Mutations in a nanobody designed against a sigma-70 factor

The target was a bacterial RNA polymerase sigma factor of the sigma-70 family.

Target sequence: MNKGLDKYLEEIGKAKLLTIDEELELVKAVQQKGTDCDEMKQLEKASARFVVSVANQYKDKGLTLMELVDAGMVGLRRAAMKYDLKTDFKFIAYAVWWIRQAIIQAIEEKK

Starting nanobody, numbered sequentially along the chain: QVQLQESGGGLVQPGGSLRLSCAASGTLADIIEMGWYRQAPGKERELVASIVDPLFPSYAESVEGRFTISRDNVKNTLYLQMNSLKPEDTAMYYCRDELAGSWGQGTQVTVSS

Modelled complex:
Amino acid sequence: MNKGLDKYLEEIGKAKLLTIDEELELVKAVQQKGTDCDEMKQLEKASARFVVSVANQYKDKGLTLMELVDAGMVGLRRAAMKYDLKTDFKFIAYAVWWIRQAIIQAIEEKK
Amino acid sequence: QVQLQESGGGLVQPGGSLRLSCAASGTLADIIEMGWYRQAPGKERELVASIVDPLFPSYAESVEGRFTISRDNVKNTLYLQMNSLKPEDTAMYYCRDELAGSWGQGTQVTVSS
């Protein structure tokens, strides 16, 4: 049962890192197409380790790690739509705030 | 606002080992991603290794299998263990808080006979 989680974590750890330009191109495409697109799936795969890292900070708060990751992905999608493409800081640095807020909200809603 | 300071560089023979340290003046546990970069004379600064806490390291192909990135959040220190060193590893090595974009001052690694 938990071996599926271990396999997921292993696969995330093997994902290639995106360059800043590759990251921006995915975010730009998501802003043009909406979050239901292949570019959002690619961005989710490339960002998954960050989502897991933030989610892990909230383990033992009533949700499973995967529930926290799923909530964090909602935050990532929101960040992708709201990111200012003209800024000079990394998308994922901006996105971490949204990921955390979505996780906190999910924990509060379970109460 | 987190200040970073590298140490542990030096002169070493090919095949040797060094461990670089990067001390953080703030709380390292609050920093999601840290990286090690290097810059050889006349070249651009390049990423060597990064780690997303808790356990997602990533490495440049040129160092995979020889270098190991790790962090100790209790000691507020990022490490780079460098084994099987080659002359082409000669460079100034920098640590970076990847999300904040802050850099350390650098530590020189020289691999020479």
């Amino acid at each position: 049962m938990n071996k599926g989680l271990d396999k997921y974590l292993e696969e995330i750890g093997k994902a290639k890192l995106l360059t800043i330009d590759e990251e921006l191109e995915l975010v730009k495409a998501v802003q043009q197409k909406g979050t239901d697109c292949d570019e959002m799936k690619q961005l989710e795969k490339a960002s998954a380790r960050f989502v897991v890292s933030v989610a892990n900070q909230y383990k033992d708060k009533g949700l499973t790690l995967m529930e926290l990751v799923d909530a964090g992905m909602v935050g990532l999608r929101r960040a992708a739509m709201k990111y200012d493409l003209k800024t000079d800081f990394k998308f994922i640095a901006y996105a971490v705030w949204w990921i955390r807020q979505a996780i906190i909200q999910a924990i509060e809603e379970k109460k | 606002q987190v200040q970073l300071q590298e140490s542990g560089g030096g002169l070493v023979q090919p095949g040797g080992s060094l461990r670089l340290s990067c001390a953080a003046s703030g709380t390292l546990a609050d920093i999601i991603e840290m990286g090690w970069y290097r810059q050889a004379p006349g070249k651009e600064r390049e990423l060597v290794a990064s780690i997303v806490d808790p356990l997602f390291p990533s490495y440049a192909e040129s160092v995979e299998g020889r270098f190991t990135i790790s962090r100790d959040n209790v000691k507020n220190t990022l490490y780079l263990q460098m084994n099987s060193l080659k002359p082409e590893d000669t460079a100034m090595y920098y640590c970076r808080d990847e999300l904040a974009g802050s850099w350390g001052q650098g530590t020189q690694v020289t691999v020479s006979s």

All structures and binding outcomes described here were computed predictions, not measurements.

The first candidate changed glutamate 98 to glutamine and leucine 99 to arginine in the binder's CDR3. Neither had known contacts, since the starting design could not be placed reliably on the target. Predicted affinity fell. The placement stayed uncertain, so no contact explained the decline.

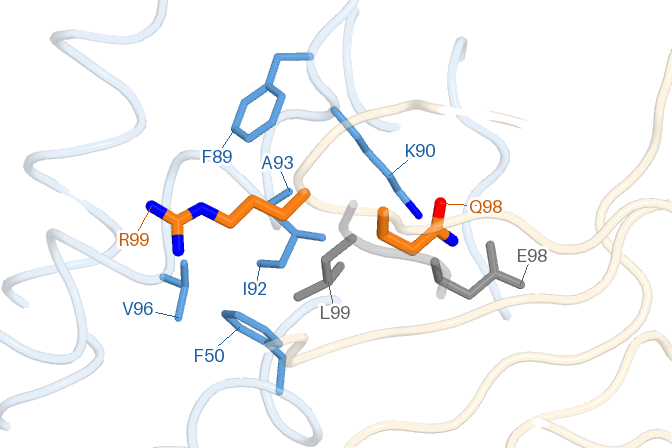
Leucine 99 to arginine and glutamate 98 to glutamine (old side chains gray, new orange), with target Phe50, Lys90 and Ile92 (blue). Only one of the repeated predictions is pictured each time, with dashes for its possible hydrogen bonds; the description keeps to bonds found in a majority of the models.

The next candidate, also made from the starting design, changed aspartate 53 to tyrosine in CDR2. Computed binding went up, making this the best design so far. A defined pose emerged, with a backbone hydrogen bond between binder Tyr53 and target Ser53. Removing the charge may have mattered as much as adding the ring.

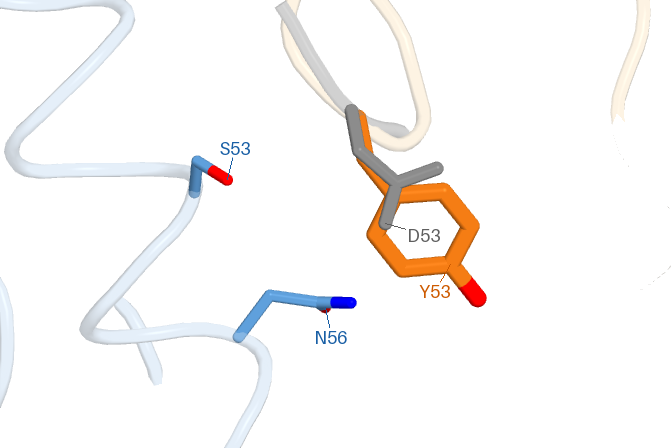
Aspartate 53 to tyrosine, with target Ser53 and Asn56.

Phenylalanine 56 to methionine was then paired with leucine 99 to isoleucine. Binder Phe56, in CDR2, lay against target Leu9, Ile12, Gly13, Arg49 and Val52, while Leu99 grazed target Ile92, Ala93 and Val96. Predicted affinity fell sharply. No dependable pose remained, perhaps because both hydrophobic contacts had been reshaped.

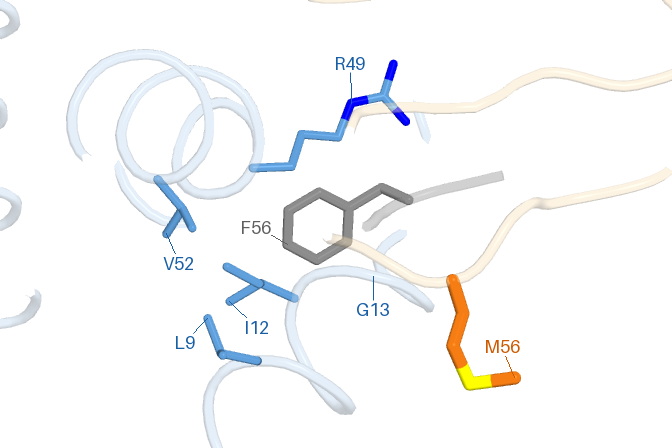
Phenylalanine 56 to methionine, with target Leu9, Ile12 and Val52.

Another candidate combined isoleucine 32 to leucine, tyrosine 53 to isoleucine and phenylalanine 56 to isoleucine. Binder Ile32, in CDR1, had rested on target Phe50, Val54 and Val96. Computed binding went down steeply. The pose became uncertain although all the replacements were hydrophobic, suggesting that shape also mattered.

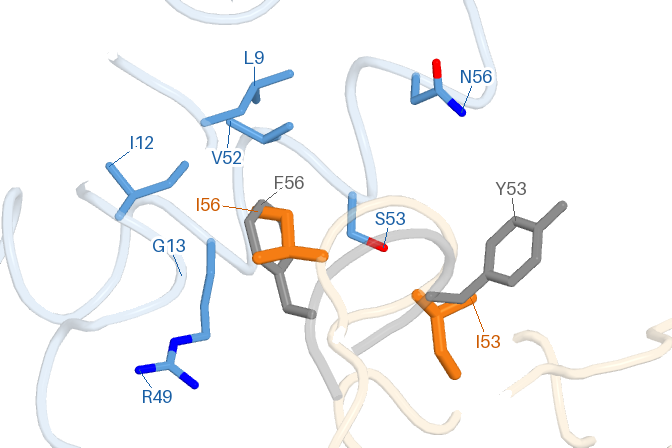
Phenylalanine 56 and tyrosine 53 each to isoleucine, with target Ile12, Arg49 and Ser53.

Phenylalanine 56 to methionine was next tried alone, removing the ring from the helical patch around target Gly13. This was predicted to weaken binding greatly, and sufficed to unsettle the pose. A flexible chain probably covered the surface left open by glycine less well than a flat ring.

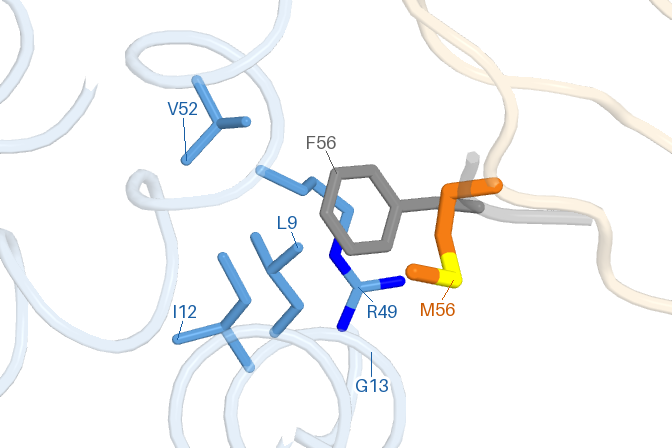
Phenylalanine 56 to methionine, overlaid on the earlier pose, with target Ile12, Gly13 and Arg49.

Alanine 29 to histidine, valine 52 to isoleucine and proline 54 to aspartate came together. Binder Ala29 had made a backbone hydrogen bond to target Gln57, binder Val52 had touched target Arg49 and Phe50, and Pro54 had met target Asn56. Predicted affinity rose, and all three mutations were kept.

In a shifted pose, binder His29 had no stable partner, Ile52 additionally reached target Ser53, and Asp54 only brushed target Asn56. Binder Tyr53 traded its backbone hydrogen bond for packing against target Ser53 and Val54, and binder Asp30 gained a salt bridge to target Arg100. The charge pair and fuller packing plausibly helped, though no single mutation could be credited.

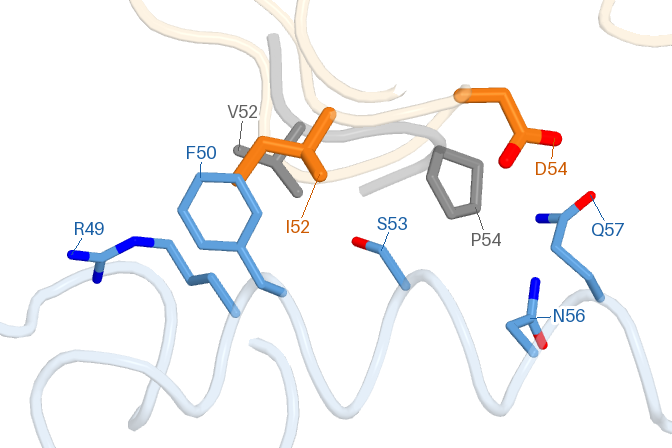
Valine 52 to isoleucine and proline 54 to aspartate, with target Arg49, Phe50, Ser53 and Asn56.

Aspartate 54 and leucine 55 were then each changed to histidine. Both lay beside target Asn56, the leucine in firmer contact. The candidate was expected to be a much weaker binder. It lacked a clear pose, possibly because adjacent polar rings disturbed CDR2.

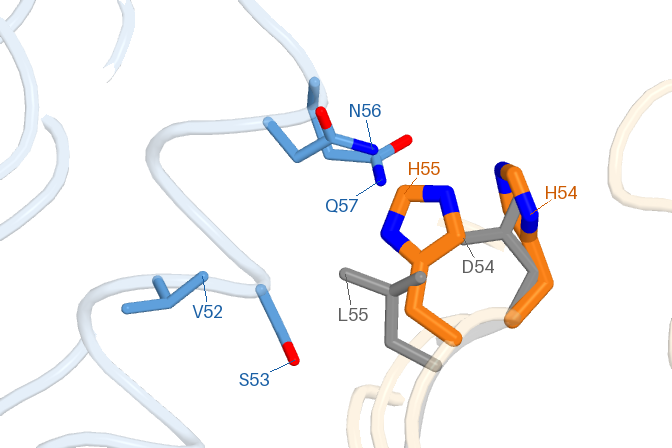
Leucine 55 and aspartate 54 each to histidine, overlaid on the earlier pose, with target Asn56 and Gln57.

The following candidate carried glutamate 33 to aspartate, tyrosine 53 to tryptophan and glutamate 98 to aspartate. Binder Glu33 had leaned on target Phe50, and Glu98 had formed a backbone hydrogen bond to target Lys90. Binder Tyr53 had contacted target Ser53, Val54 and Gln57 and hydrogen-bonded to Arg100. Computed binding went far down, leaving no trustworthy pose. The shorter acids may have lost reach, or tryptophan may have crowded the helix.

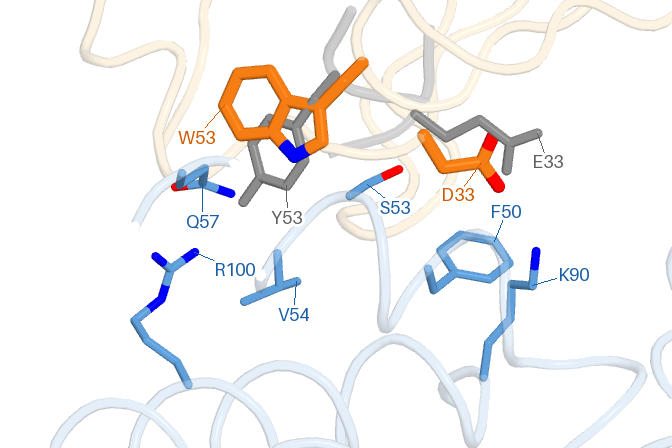
Tyrosine 53 to tryptophan and glutamate 33 to aspartate, with target Phe50, Gln57 and Arg100.

Tyrosine 53 to tryptophan was also paired with phenylalanine 56 to leucine, replacing the rings beside target Ser53 and Gly13, respectively. Predicted affinity fell heavily. The binder's position became unclear, and either added bulk at 53 or lost flatness at 56 could have been responsible.

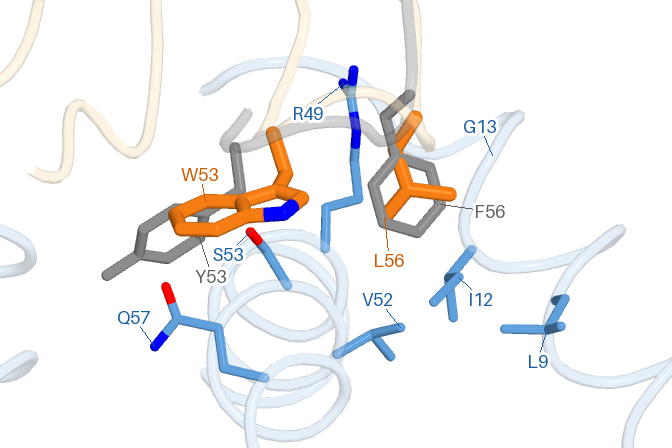
Phenylalanine 56 to leucine and tyrosine 53 to tryptophan, with target Ile12, Gly13 and Ser53.

Next came leucine 55 to aspartate, phenylalanine 56 to tryptophan and glutamate 98 to glycine. The old residues had met the target at Asn56, the Gly13 patch and Lys90, respectively. The combination was predicted to weaken binding severely. No settled pose remained to distinguish the effects of a new charge, a larger ring and a looser CDR3.

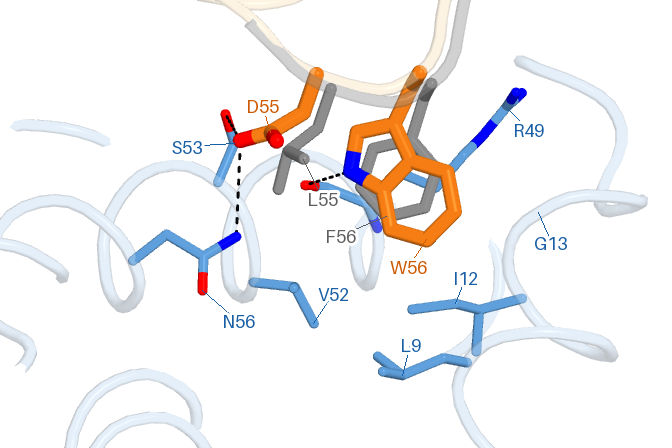
Phenylalanine 56 to tryptophan and leucine 55 to aspartate, with target Gly13, Arg49 and Asn56.

Glutamate 33 to methionine was combined with leucine 99 to phenylalanine. Binder Glu33 had touched target Phe50, and Leu99 had sat against target Ile92 and Ala93. This candidate was expected to be a stronger binder and became the best design so far.

Binder Met33 stayed on target Phe50, while Phe99 kept the leucine's contacts and added target Phe50 and Lys90. Binder Ile32 reached target Ala93, although Glu98 lost its backbone hydrogen bond. Together, the mutations probably gave target Phe50 more suitable, nonpolar surroundings.

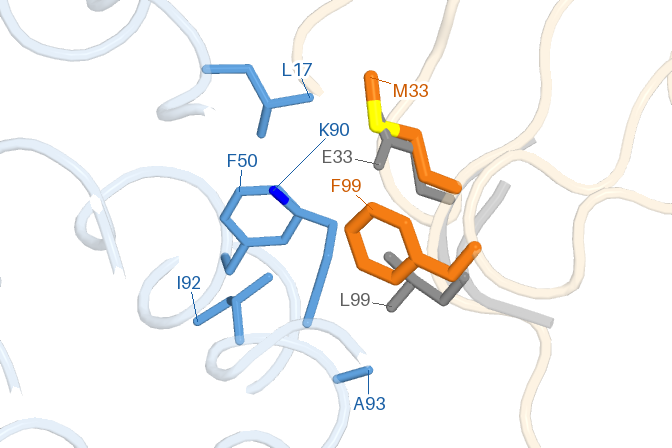
Leucine 99 to phenylalanine and glutamate 33 to methionine, with target Phe50, Ile92 and Ala93.

Leucine 55 to isoleucine then accompanied phenylalanine 56 to tryptophan. Binder Leu55 had rested on target Asn56, and Phe56 on target Ile12, Gly13, Arg49 and Val52. Computed binding went down sharply. The pose was again unresolved, perhaps because tryptophan was too large or branching near the backbone strained the loop.

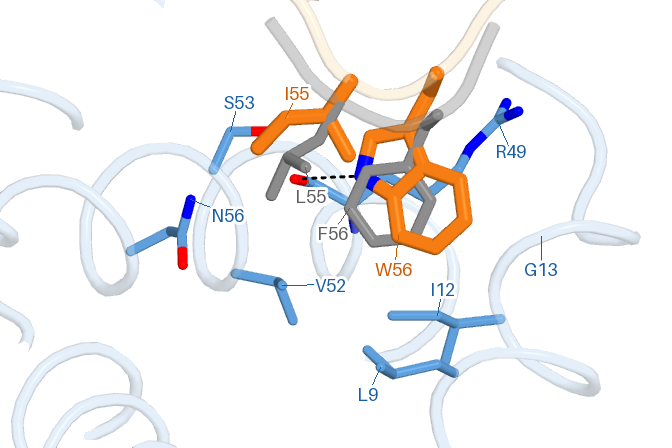
Phenylalanine 56 to tryptophan and leucine 55 to isoleucine, with target Ile12, Val52 and Asn56.

Another candidate changed isoleucine 52 to valine and leucine 55 to glycine. Binder Ile52 had contacted target Arg49 and Phe50, and Leu55 had covered target Asn56. Predicted affinity fell steeply, and no reliable placement was found. Valine had supported a pose earlier, so suspicion fell more on glycine, which removes a side chain and loosens the backbone.

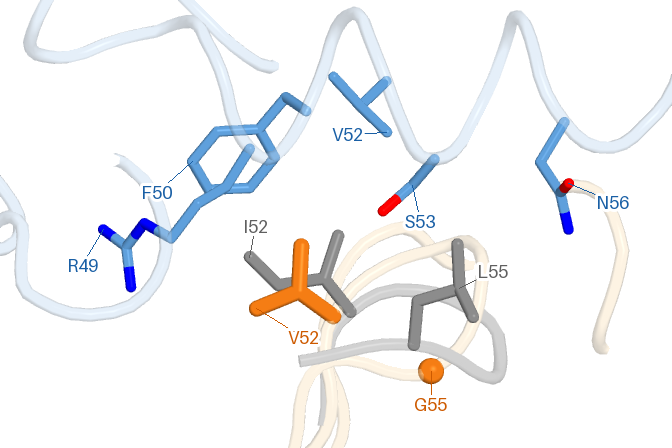
Isoleucine 52 to valine and leucine 55 to glycine, overlaid on the earlier pose, with target Arg49, Phe50 and Asn56.

Methionine 33 to tyrosine was tried with tyrosine 53 to glycine. Binder Met33 had touched target Phe50, while Tyr53 had lain against target Ser53 and Val54 and hydrogen-bonded to Arg100. The pair was predicted to strengthen binding and was carried forward.

Binder Tyr33 spanned target Leu17 and Phe50, whereas Gly53 only skimmed target Ser53. Binder Ile32 exchanged target Ala93 for Ser53 and Val54, and binder Phe99 exchanged target Lys90 for Val96. The new ring may have extended the hydrophobic contact while glycine made room for Ile32.

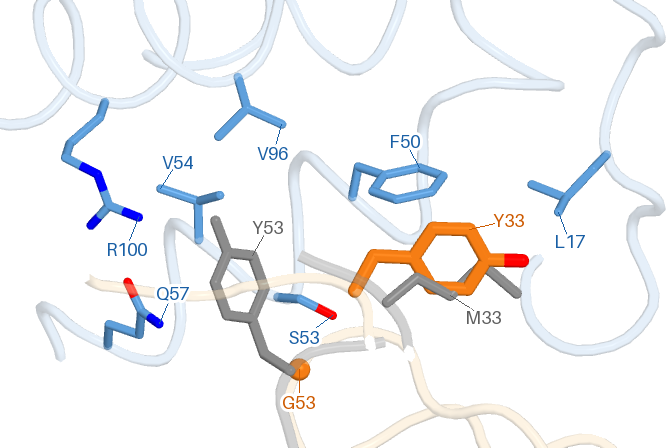
Tyrosine 53 to glycine and methionine 33 to tyrosine, with target Leu17, Phe50 and Ser53.

Tyrosine 33 to isoleucine, isoleucine 52 to leucine and glycine 53 to isoleucine followed. Between them, the old residues had touched target Leu17, Arg49, Phe50 and Ser53, with a backbone hydrogen bond linking binder Ile52 to that serine. The candidate was expected to be a far weaker binder. Its pose was indeterminate, possibly because the fit around target Phe50 had been disrupted.

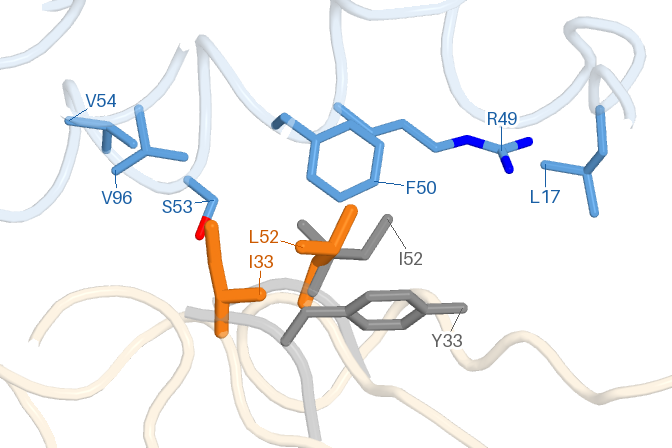
Isoleucine 52 to leucine and tyrosine 33 to isoleucine, with target Leu17, Arg49 and Phe50.

Tyrosine 33 to isoleucine was also combined with aspartate 54 to asparagine and leucine 55 to phenylalanine. The tyrosine had bridged target Leu17 and Phe50, and the others had bordered target Asn56. Computed binding went down greatly, without a credible pose. Losing the ring at 33 was a possible cause, as was crowding at 55.

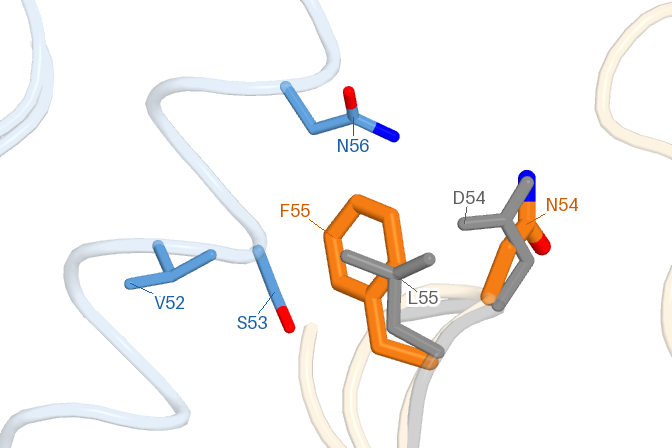
Leucine 55 to phenylalanine and aspartate 54 to asparagine, overlaid on the earlier pose, with target Val52, Ser53 and Asn56.

Glycine 53 to tyrosine was tested alone, replacing a residue in faint contact with target Ser53. Predicted affinity fell. Binder Tyr53 met target Ser53, Val54 and Gln57 and hydrogen-bonded to Arg100, and binder Ile52 gained packing against target Ser53. However, binder Ile32 lost target Ser53 and Val54. Tyrosine, though earlier preferred to aspartate, apparently displaced packing worth more than its own contacts.

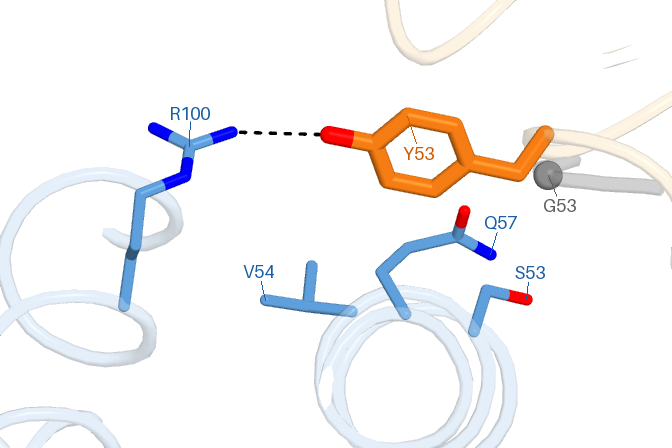
Glycine 53 to tyrosine, with target Ser53, Val54, Gln57 and Arg100.

The best design overall carried His29, Tyr33, Ile52, Gly53, Asp54 and Phe99. Its interface was confidently modelled, and its predicted affinity was far above that of the starting nanobody.

Final sequence: QVQLQESGGGLVQPGGSLRLSCAASGTLHDIIYMGWYRQAPGKERELVASIIGDLFPSYAESVEGRFTISRDNVKNTLYLQMNSLKPEDTAMYYCRDEFAGSWGQGTQVTVSS

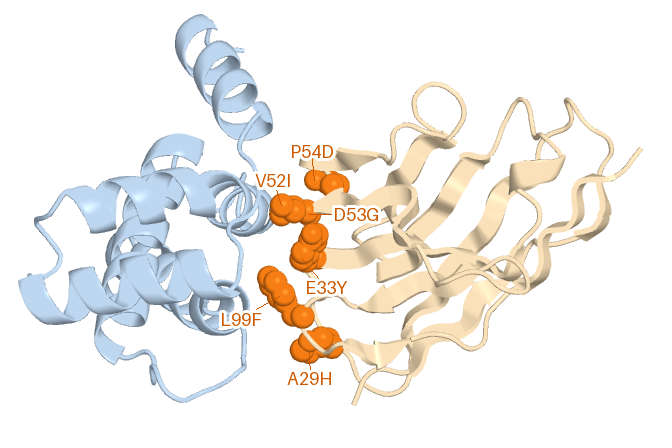
The final complex, with the target pale blue, the binder pale orange and the mutated side chains as orange spheres.

The predictions favored a binder that surrounded target Phe50 with hydrophobic side chains: isoleucines at 32 and 52, and aromatic rings at 33 and 99 reaching target Leu17 and Ile92, respectively. They also favored phenylalanine at 56 on the patch around target Gly13. Binder Leu55 against target Asn56 and the salt bridge from binder Asp30 to target Arg100 completed the interface, with glycine at 53 apparently leaving room for Ile32. The clearest things to avoid were methionine at 56 and, once Tyr33 was present, tyrosine at 53. Every other replacement of Phe56, and every replacement of Leu55, also accompanied a large predicted loss, although these were tested only alongside other mutations.